Phe161 and the helical face beside it: a residue-by-residue look at a two-helix minibinder

The residue to look at first on this target is Phe161, the very last one in the chain. It is a large aromatic side chain at a chain end, and the starting binder touched it from both of its helices. The target is a methylated-DNA--protein-cysteine methyltransferase from the Bacteroidota/Chlorobiota group, a family that repairs alkylated DNA. Around Phe161, the site is made of a helical stretch (Leu146, Glu147, Ile150, Ala151, Thr154, Leu155), Phe61 on another helical segment, and loop residues including Pro11, Lys63, Asn136, His138, Leu139, Ser158 and Leu160.

The structures and the binding effects below all come from computation; they are plausible, but nothing here has been measured.

Target sequence: MGSSWRNLSTPIGWIQLEASEGFLTKLDFLGEEPKDKGHSIDDPKDEEILEKTANQLDQYFQKKIQRFDLPLNPQGTIFQQRIWKILQQIPYGHTWTYKELAVAYGDVLAIRAVGKANGANPIPIIIPCHRVIGANGHLIGYSGGLERKIALLTLEGSTLF

Starting binder, 72 residues: MTLEELEERIEHVKRAIRRLRRLARRAKERRDSSSPSGKSFYYLYREQLEKALRVLEELERERRRARRRERR

Co-folded model of the target and the binder:
């Protein structure tokens, strides 16, 4: 019925993970250290997913893995979900422009729409919206803030310039 | 590369340098307070900063050469 959640400290700040029906559904950047540093499990299947996610995030920030292997169910429109699938094709340590994302979607005229969908990504870090940048390498925006985007790109060894 | 393109690229790299310096300083402060996460990112930001400074130096040399060519 409800969803399960877990708060987690990372090198780029506190986050809240949400899972439902055995799938990871959301990752939120928390602005401040939460008072409740625990978790709430609504479905036993979610406990395993939240633990697996926390372990893979830890390994990712330690640069031990470059890919996530997790069951994802991000909620959104059909268009949004298609864009979020395409984002997962951007390799670790690489970036695409918003134009390249639109081309991968199949409509070069859709740059604004794909950019909006990129910004609406409910599972950042794991679905790598941070790997999409503006023309000439400009960092235009990121739902978790430009500092977090720069941190993720730097961790991955991407050129920011 | 045209002089205009060089100027744009130089400004972009300068912006990246300013951001990296700020991030490195913040990560160092977390490291000095014994935060393991700040320690790791401090060195990553420093590595990127060093690369950016080398790129800027090369672009500034290229800009000087381009300016000399345009005077002709």
């Amino acid at each position: 019925m409800g969803s399960s959640w877990r708060n987690l400290s990372t090198p780029i700040g506190w986050i809240q993970l949400e899972a439902s029906e055995g799938f990871l559904t959301k990752l939120d950047f928390l602005g401040e250290e939460p008072k409740d540093k625990g978790h709430s499990i609504d479905d036993p299947k979610d406990e395993e997913i939240l633990e697996k996610t926390a372990n893979q995030l830890d390994q990712y920030f330690q640069k031990k893995i470059q890919r996530f292997d997790l069951p994802l169910n991000p909620q959104g429109t059909i268009f949004q979900q298609r864009i979020w699938k395409i984002l997962q094709q951007i390799p670790y340590g690489h970036t695409w422009t918003y134009k390249e994302l639109a081309v991968a979607y199949g409509d070069v005229l859709a740059i604004r729409a794909v950019g909006k969908a990129n910004g609406a990504n409910p599972i950042p870090i794991i679905i790598p919206c941070h790997r999409v940048i503006g023309a000439n390498g400009h960092l235009i925006g990121y739902s978790g803030g430009l500092e977090r985007k720069i941190a993720l790109l730097t961790l991955e060894g991407s050129t920011l310039f | 590369m045209t002089l205009e393109e060089l100027e744009e690229r130089i400004e972009h790299v300068k912006r990246a340098i300013r951001r990296l310096r700020r991030l490195a300083r913040r990560a160092k402060e977390r490291r000095d307070s014994s935060s393991p996460s700040g320690k790791s990112f401090y060195y990553l930001y420093r590595e990127q900063l060093e690369k950016a400074l080398r790129v800027l130096e090369e672009l500034e040399r290229e800009r000087r050469r381009a300016r000399r060519r345009e005077r002709r």

In the starting model, helix 1 of the binder set Arg22 and Arg26 against the target's Glu147 as salt bridges, while Leu23 packed on Glu147 and Ile150. On helix 2, Phe41 sat among Pro11, Ile12, Phe61, Ala151 and Leu155, Tyr45 covered Ala151 and Thr154, and Val55 rested on Phe161. Each candidate below was built on the incumbent, meaning the best design up to that point.

The first candidate was A16V/K39M, one substitution on each helix. Bottom line on A16V/K39M: improved predicted binding, so both changes were carried forward. Ala16 on helix 1 had touched the target's Phe161, and Val16 reached both Leu160 and Phe161. Residue 39 had no steady target contact as Lys or as Met. The likely reason is that a larger nonpolar side chain suits the greasy surface near Phe161, though the pair was never split, so Met39 can't be ruled out as a contributor.

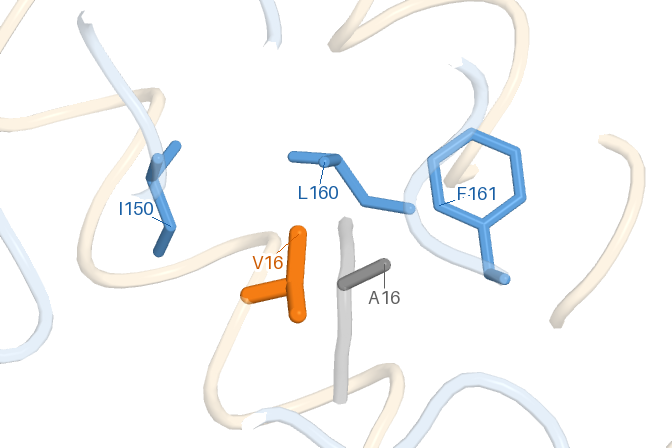
Close-up of A16V with the target's Ile150, Leu160 and Phe161; the old side chain is gray, the new one orange and the target's residues blue. Here and below, any dashes link polar atoms that lie close in one sampled model; the text goes by what most predictions agree on, which may be fewer bonds.

Next came E7R, a charge reversal near the start of helix 1. The E7R variant is thought to leave this binder just as able to bind the target, and the incumbent stayed. Neither Glu7 nor Arg7 made a steady contact with the target, which probably explains why even a full change of charge made no clear difference.

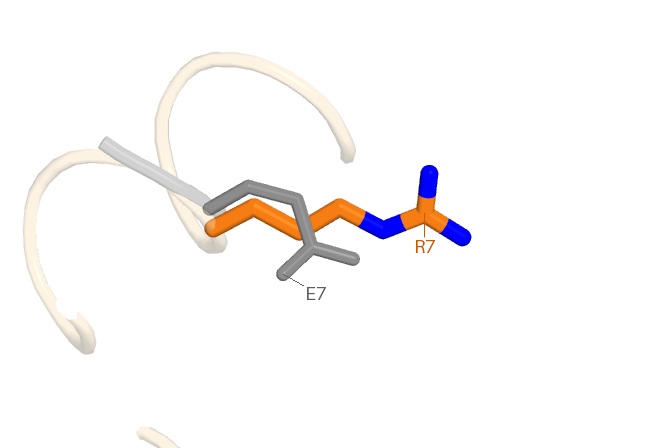
Close-up of E7R, where no target residue is close enough to be drawn.

The R9K/S37D candidate changed one residue on each helix. With R9K/S37D in place, the binder was predicted to match the incumbent, which was kept. Arg9 had only brushed the target's Asn136, His138 and Phe161, whereas Lys9 hydrogen-bonded to the backbone of Asn136. Position 37 had no steady contact before or after. The new bond may add little because a flexible, charged side chain at the edge of a site can already be well satisfied by water.

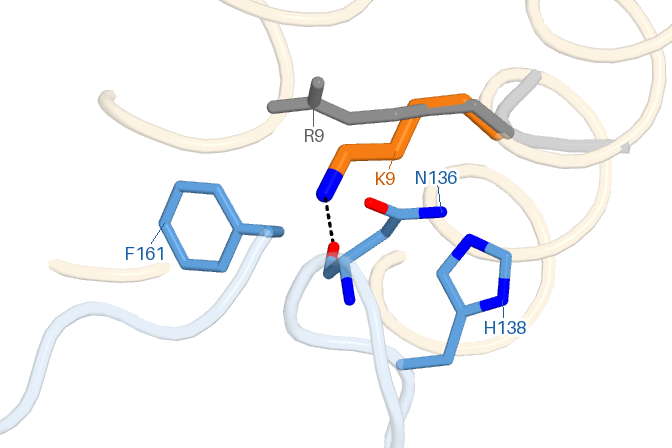
Close-up of R9K with the target's Asn136, His138 and Phe161.

L23F/L44F then replaced a leucine with phenylalanine on each helix. The predicted binding outcome for L23F/L44F, with the incumbent as the point of comparison, was a heavy loss, and neither change was kept. In the incumbent, Leu23 packed on Glu147, Ile150 and Ala151, and Leu44 packed on Leu155. The variant gave no reliable model of the complex, so there are no new contacts to compare. Phenylalanine is bulkier than leucine and may not fit at one or both places, but which one did the damage is unknown.

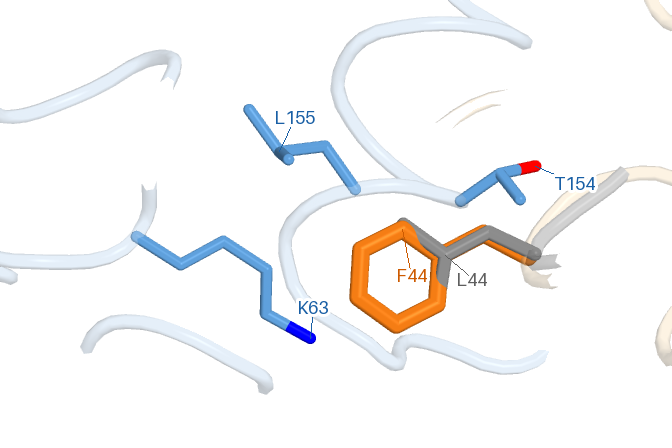
Close-up of L44F, laid onto the earlier design's pose, with the target's Lys63, Thr154 and Leu155.

Position 44 came up again in R19L/L44D, alongside a helix 1 residue facing the target's helix. Bottom line on R19L/L44D: better predicted binding, and both substitutions joined the incumbent. Arg19 had packed on Leu146, Glu147 and Ile150; Leu19 kept Leu146 and Ile150. On helix 2, Leu44 gave up its packing on Leu155, and Asp44 formed a salt bridge with Lys63. A nonpolar residue against Ile150 and an acid near a lysine are both sensible matches, but the two changes arrived together and the gain can't be divided between them.

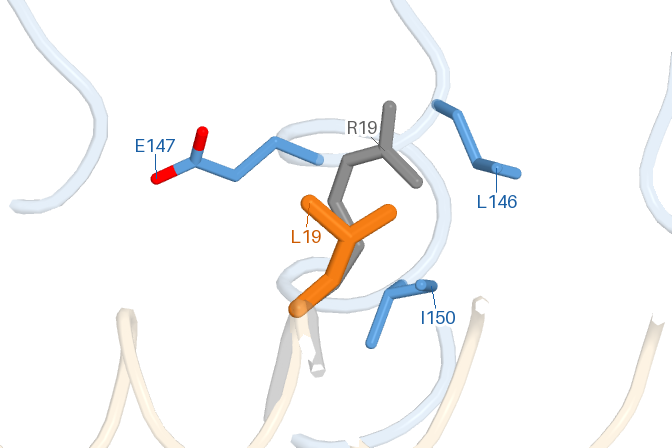
Close-up of R19L with the target's Leu146, Glu147 and Ile150.

V16A/Q48H took position 16 back to alanine and changed a polar residue on helix 2. The V16A/Q48H variant is thought to leave this binder far less able to bind the target, so Val16 and Gln48 stayed. Val16 had packed on Ile150 and Phe161, while Ala16 kept only Phe161. Gln48 had hydrogen-bonded to Thr154 and to the backbone of Ser158; His48 still packed on Thr154 and Leu160 but made neither bond. Lost nonpolar contact and lost hydrogen bonding are both plausible causes, and this candidate can't tell them apart.

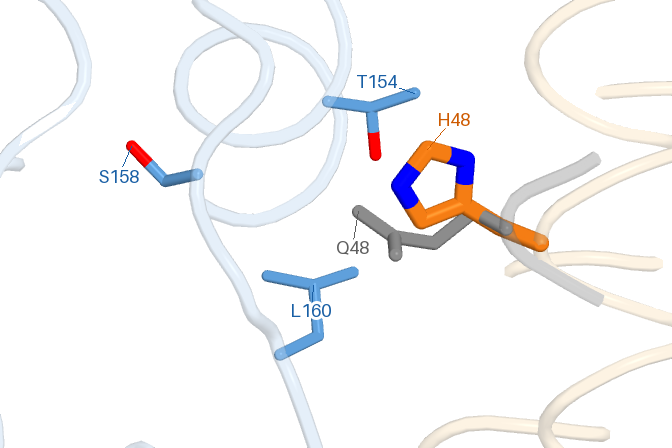
Close-up of Q48H with the target's Thr154, Ser158 and Leu160.

The same alanine appeared in V16A/Y45N, this time with a change to the helix 2 tyrosine. With V16A/Y45N in place, the binder was predicted to fall far behind the incumbent, which was retained. Ala16 again lost Ile150. Tyr45 had covered Ala151 and Thr154, but Asn45 only grazed Thr154, and nearby Phe41 no longer packed on Phe61 or Leu155. The small, polar Asn probably covers this patch poorly. V16A was common to both of these heavily weakened pairs, which makes it a suspect, but it was never tried alone.

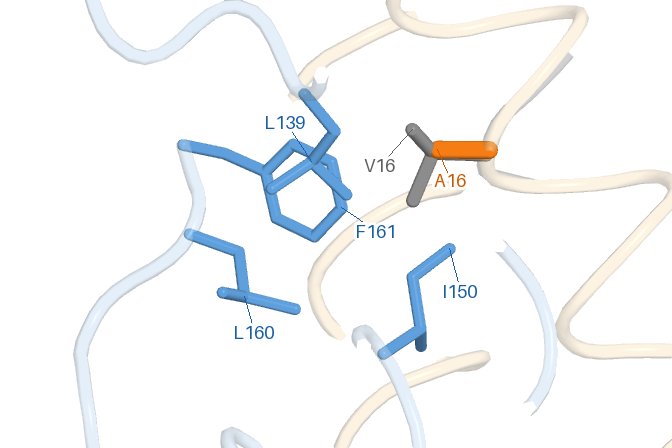
Close-up of V16A with the target's Leu139, Ile150, Leu160 and Phe161.

A52G was a single substitution on helix 2, next to Phe161. The predicted binding outcome for A52G, with the incumbent as the point of comparison, was a gain, and Gly52 was carried forward. The local contacts don't explain it: Ala52 had packed on Phe161, and Gly52 scarcely reached it. Elsewhere, the binder's Leu20 gained packing on Leu160 and Phe161, and Ser40 hydrogen-bonded to Lys63. One possibility is that removing a methyl group let the rest of the binder settle better around Phe161. Glycine usually makes a helix less stable, so this result shouldn't be turned into a general rule.

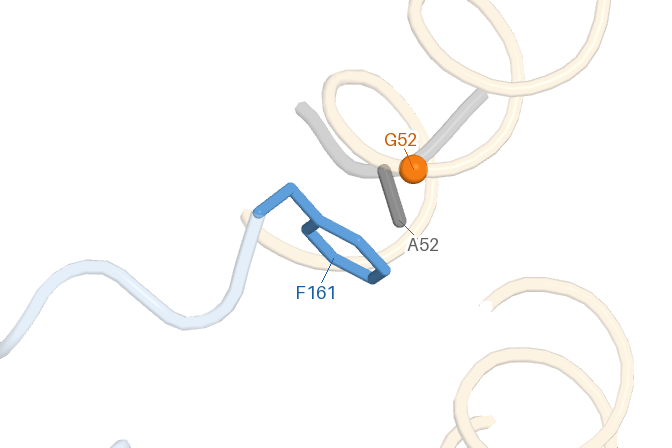
Close-up of A52G with the target's Phe161.

E8A/S34G paired an edge residue of helix 1 with one in the loop between the helices. Bottom line on E8A/S34G: predicted binding unaffected, and the incumbent remained. Residue 8 grazed His138 as Glu and as Ala, and residue 34 had no steady contact in either form. With so little contact at stake, a neutral result is unsurprising.

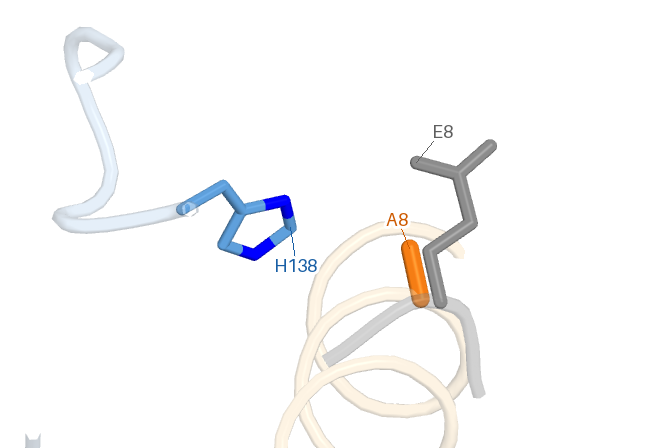
Close-up of E8A with the target's His138.

S34G returned in S34G/K51N, now with a helix 2 change near Phe161. The S34G/K51N variant is thought to leave this binder just as able to bind the target as the incumbent, which stayed in place. Lys51 had only skimmed Phe161, and the shorter Asn51 did the same. The Ser40 hydrogen bond to Lys63 disappeared without a clear change in the prediction, so that bond may matter little.

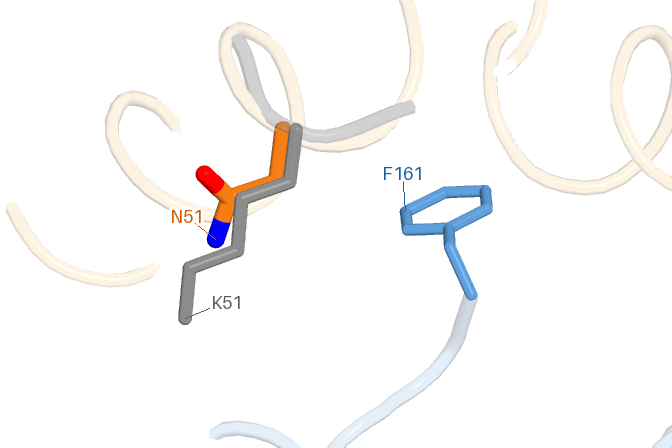
Close-up of K51N with the target's Phe161.

E8A/E29R joined the edge substitution on helix 1 to a charge reversal further along the same helix. With E8A/E29R in place, the binder was predicted to match the incumbent, and neither change was adopted. Ala8 kept the same faint touch on His138, and residue 29 had no steady contact as Glu or Arg. Position 29 is probably too far from the target for its charge to count for much.

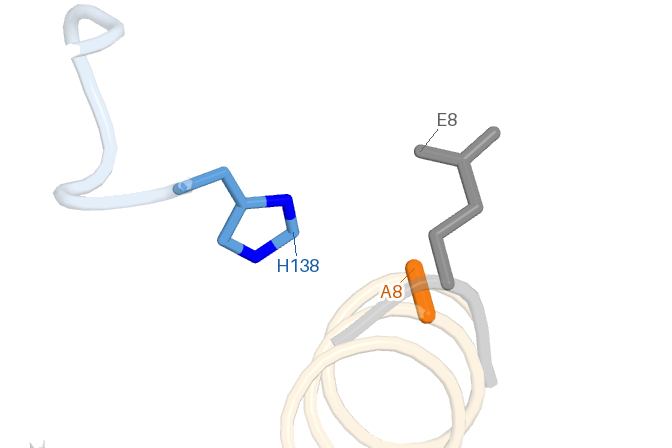
Close-up of E8A, from the E8A/E29R candidate, with the target's His138.

E8A/E57A removed two acidic side chains, one from each helix. The predicted binding outcome for E8A/E57A, with the incumbent as the point of comparison, was a wash, so the incumbent stood. Residue 57 had no steady contact before or after, and residue 8 behaved as it had earlier. Phe41 lost its packing on Phe61 in this model, with no clear cost. Neither glutamate seems to be doing much for binding.

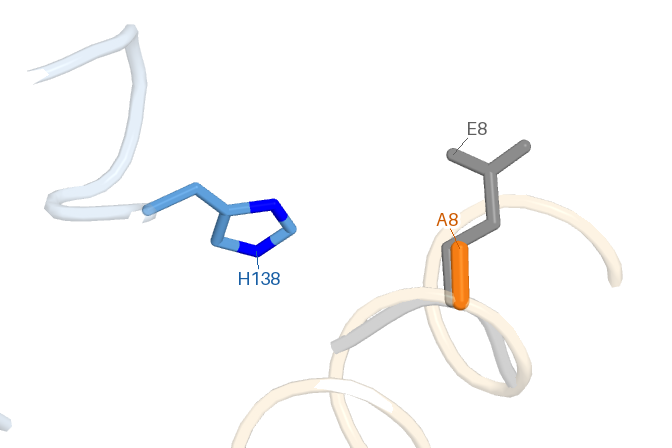
Close-up of E8A, from the E8A/E57A candidate, with the target's His138.

L49I/R71G changed two helix 2 residues, one of them near the end of the chain. Bottom line on L49I/R71G: no clear change in predicted binding, and the incumbent was kept. Neither position had a steady target contact in either form. Leu and Ile are also close in size and polarity, which fits a quiet result at position 49.

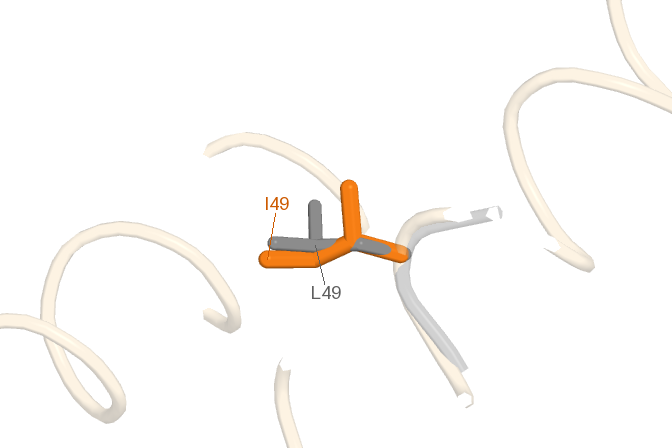
Close-up of L49I, where no target residue is close enough to be drawn.

R15E/D44L reversed a charge on helix 1 and put the original leucine back at position 44. The R15E/D44L variant is thought to leave this binder about as able to bind the target as the incumbent, which was not replaced. Arg15 had packed on Leu146, and Glu15 only brushed it. Asp44 lost its salt bridge with Lys63, while Leu44 regained packing on Leu155. Position 44 may therefore work either way, trading charge pairing for nonpolar contact, although the change at 15 could be masking a small effect.

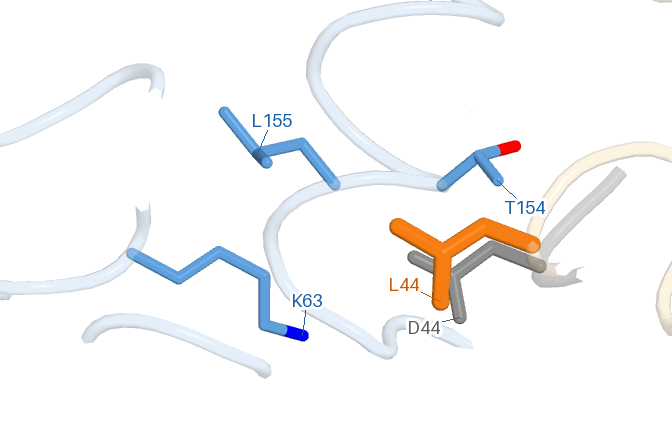
Close-up of D44L with the target's Lys63, Thr154 and Leu155.

L23I/V55P altered one packed residue on each helix. With L23I/V55P in place, the binder was predicted to do far worse than the incumbent, and both changes were dropped. Ile23 kept Glu147 and Ile150 but lost Ala151. Val55 had packed on Phe161, while Pro55 barely met it. Proline tends to disrupt a helix, so V55P is the likelier culprit, but L23I was not tested separately.

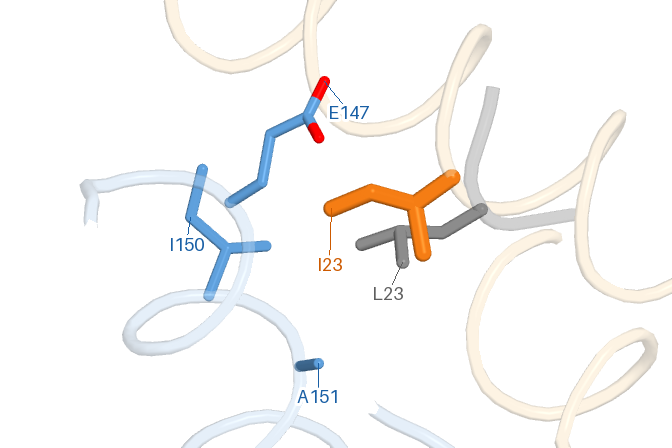
Close-up of L23I with the target's Glu147, Ile150 and Ala151.

R30I was a single substitution towards the end of helix 1. The predicted binding outcome for R30I, with the incumbent as the point of comparison, was a wash, and Arg30 stayed. Arg30 had just grazed Pro11, and Ile30 had no steady contact at all. Losing so slight a touch probably costs little.

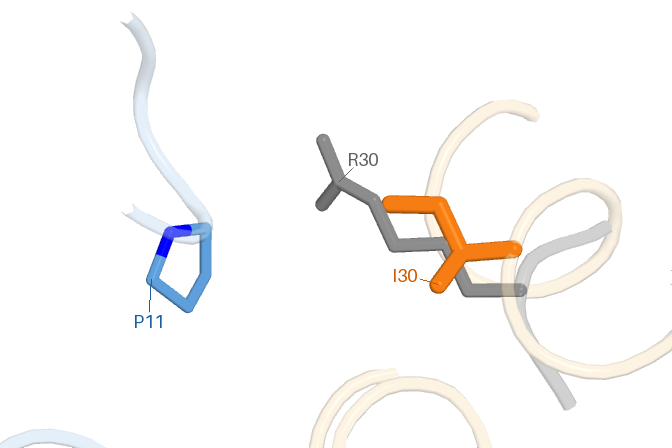
Close-up of R30I with the target's Pro11.

The best design overall was therefore the one that arrived with A52G. It carries A16V, K39M, R19L, L44D and A52G, and is predicted to bind far better than the starting binder.

Final binder: MTLEELEERIEHVKRVIRLLRRLARRAKERRDSSSPSGMSFYYDYREQLEKGLRVLEELERERRRARRRERR

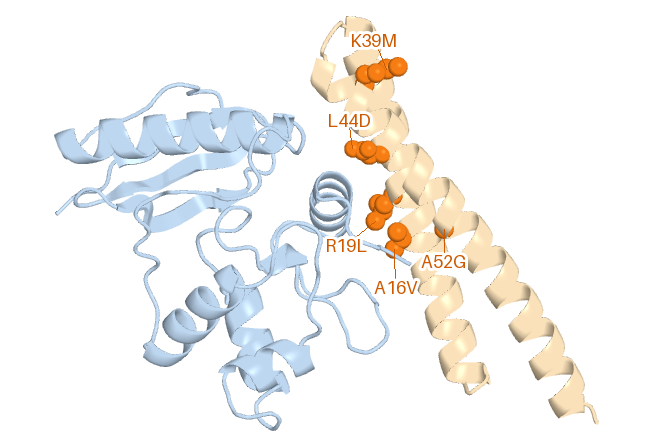
The whole final complex, with the target pale blue, the binder pale orange, and the side chains that differ from the start shown as orange spheres.

So what does this target want from a binder? The predictions favor nonpolar side chains around Phe161: Val13, Val16 and Leu20 from helix 1, and Val55 from helix 2. Against the target's helix, they favor Leu19 and Leu23 near Ile150, with Phe41 and Tyr45 covering Ala151, Leu155 and their neighbors. Gln48 looks worth keeping for its hydrogen bond to the backbone of Ser158. Arg22 and Arg26 pair sensibly with Glu147, though neither was varied. Near Lys63, position 44 appears to accept either Asp or Leu.

As for what to avoid, the predictions warn against shrinking Val16 while also changing Gln48 or Tyr45, against phenylalanine at 23 and 44 together, and against proline at 55 combined with isoleucine at 23. Those were all paired changes, so the blame within each pair remains open. Small is not always bad, since Gly52 was favored on its own. Positions with little or no target contact, such as 7, 8, 29, 30, 34, 51 and 57, tolerated the substitutions tried, which makes them reasonable places to adjust other properties of the binder.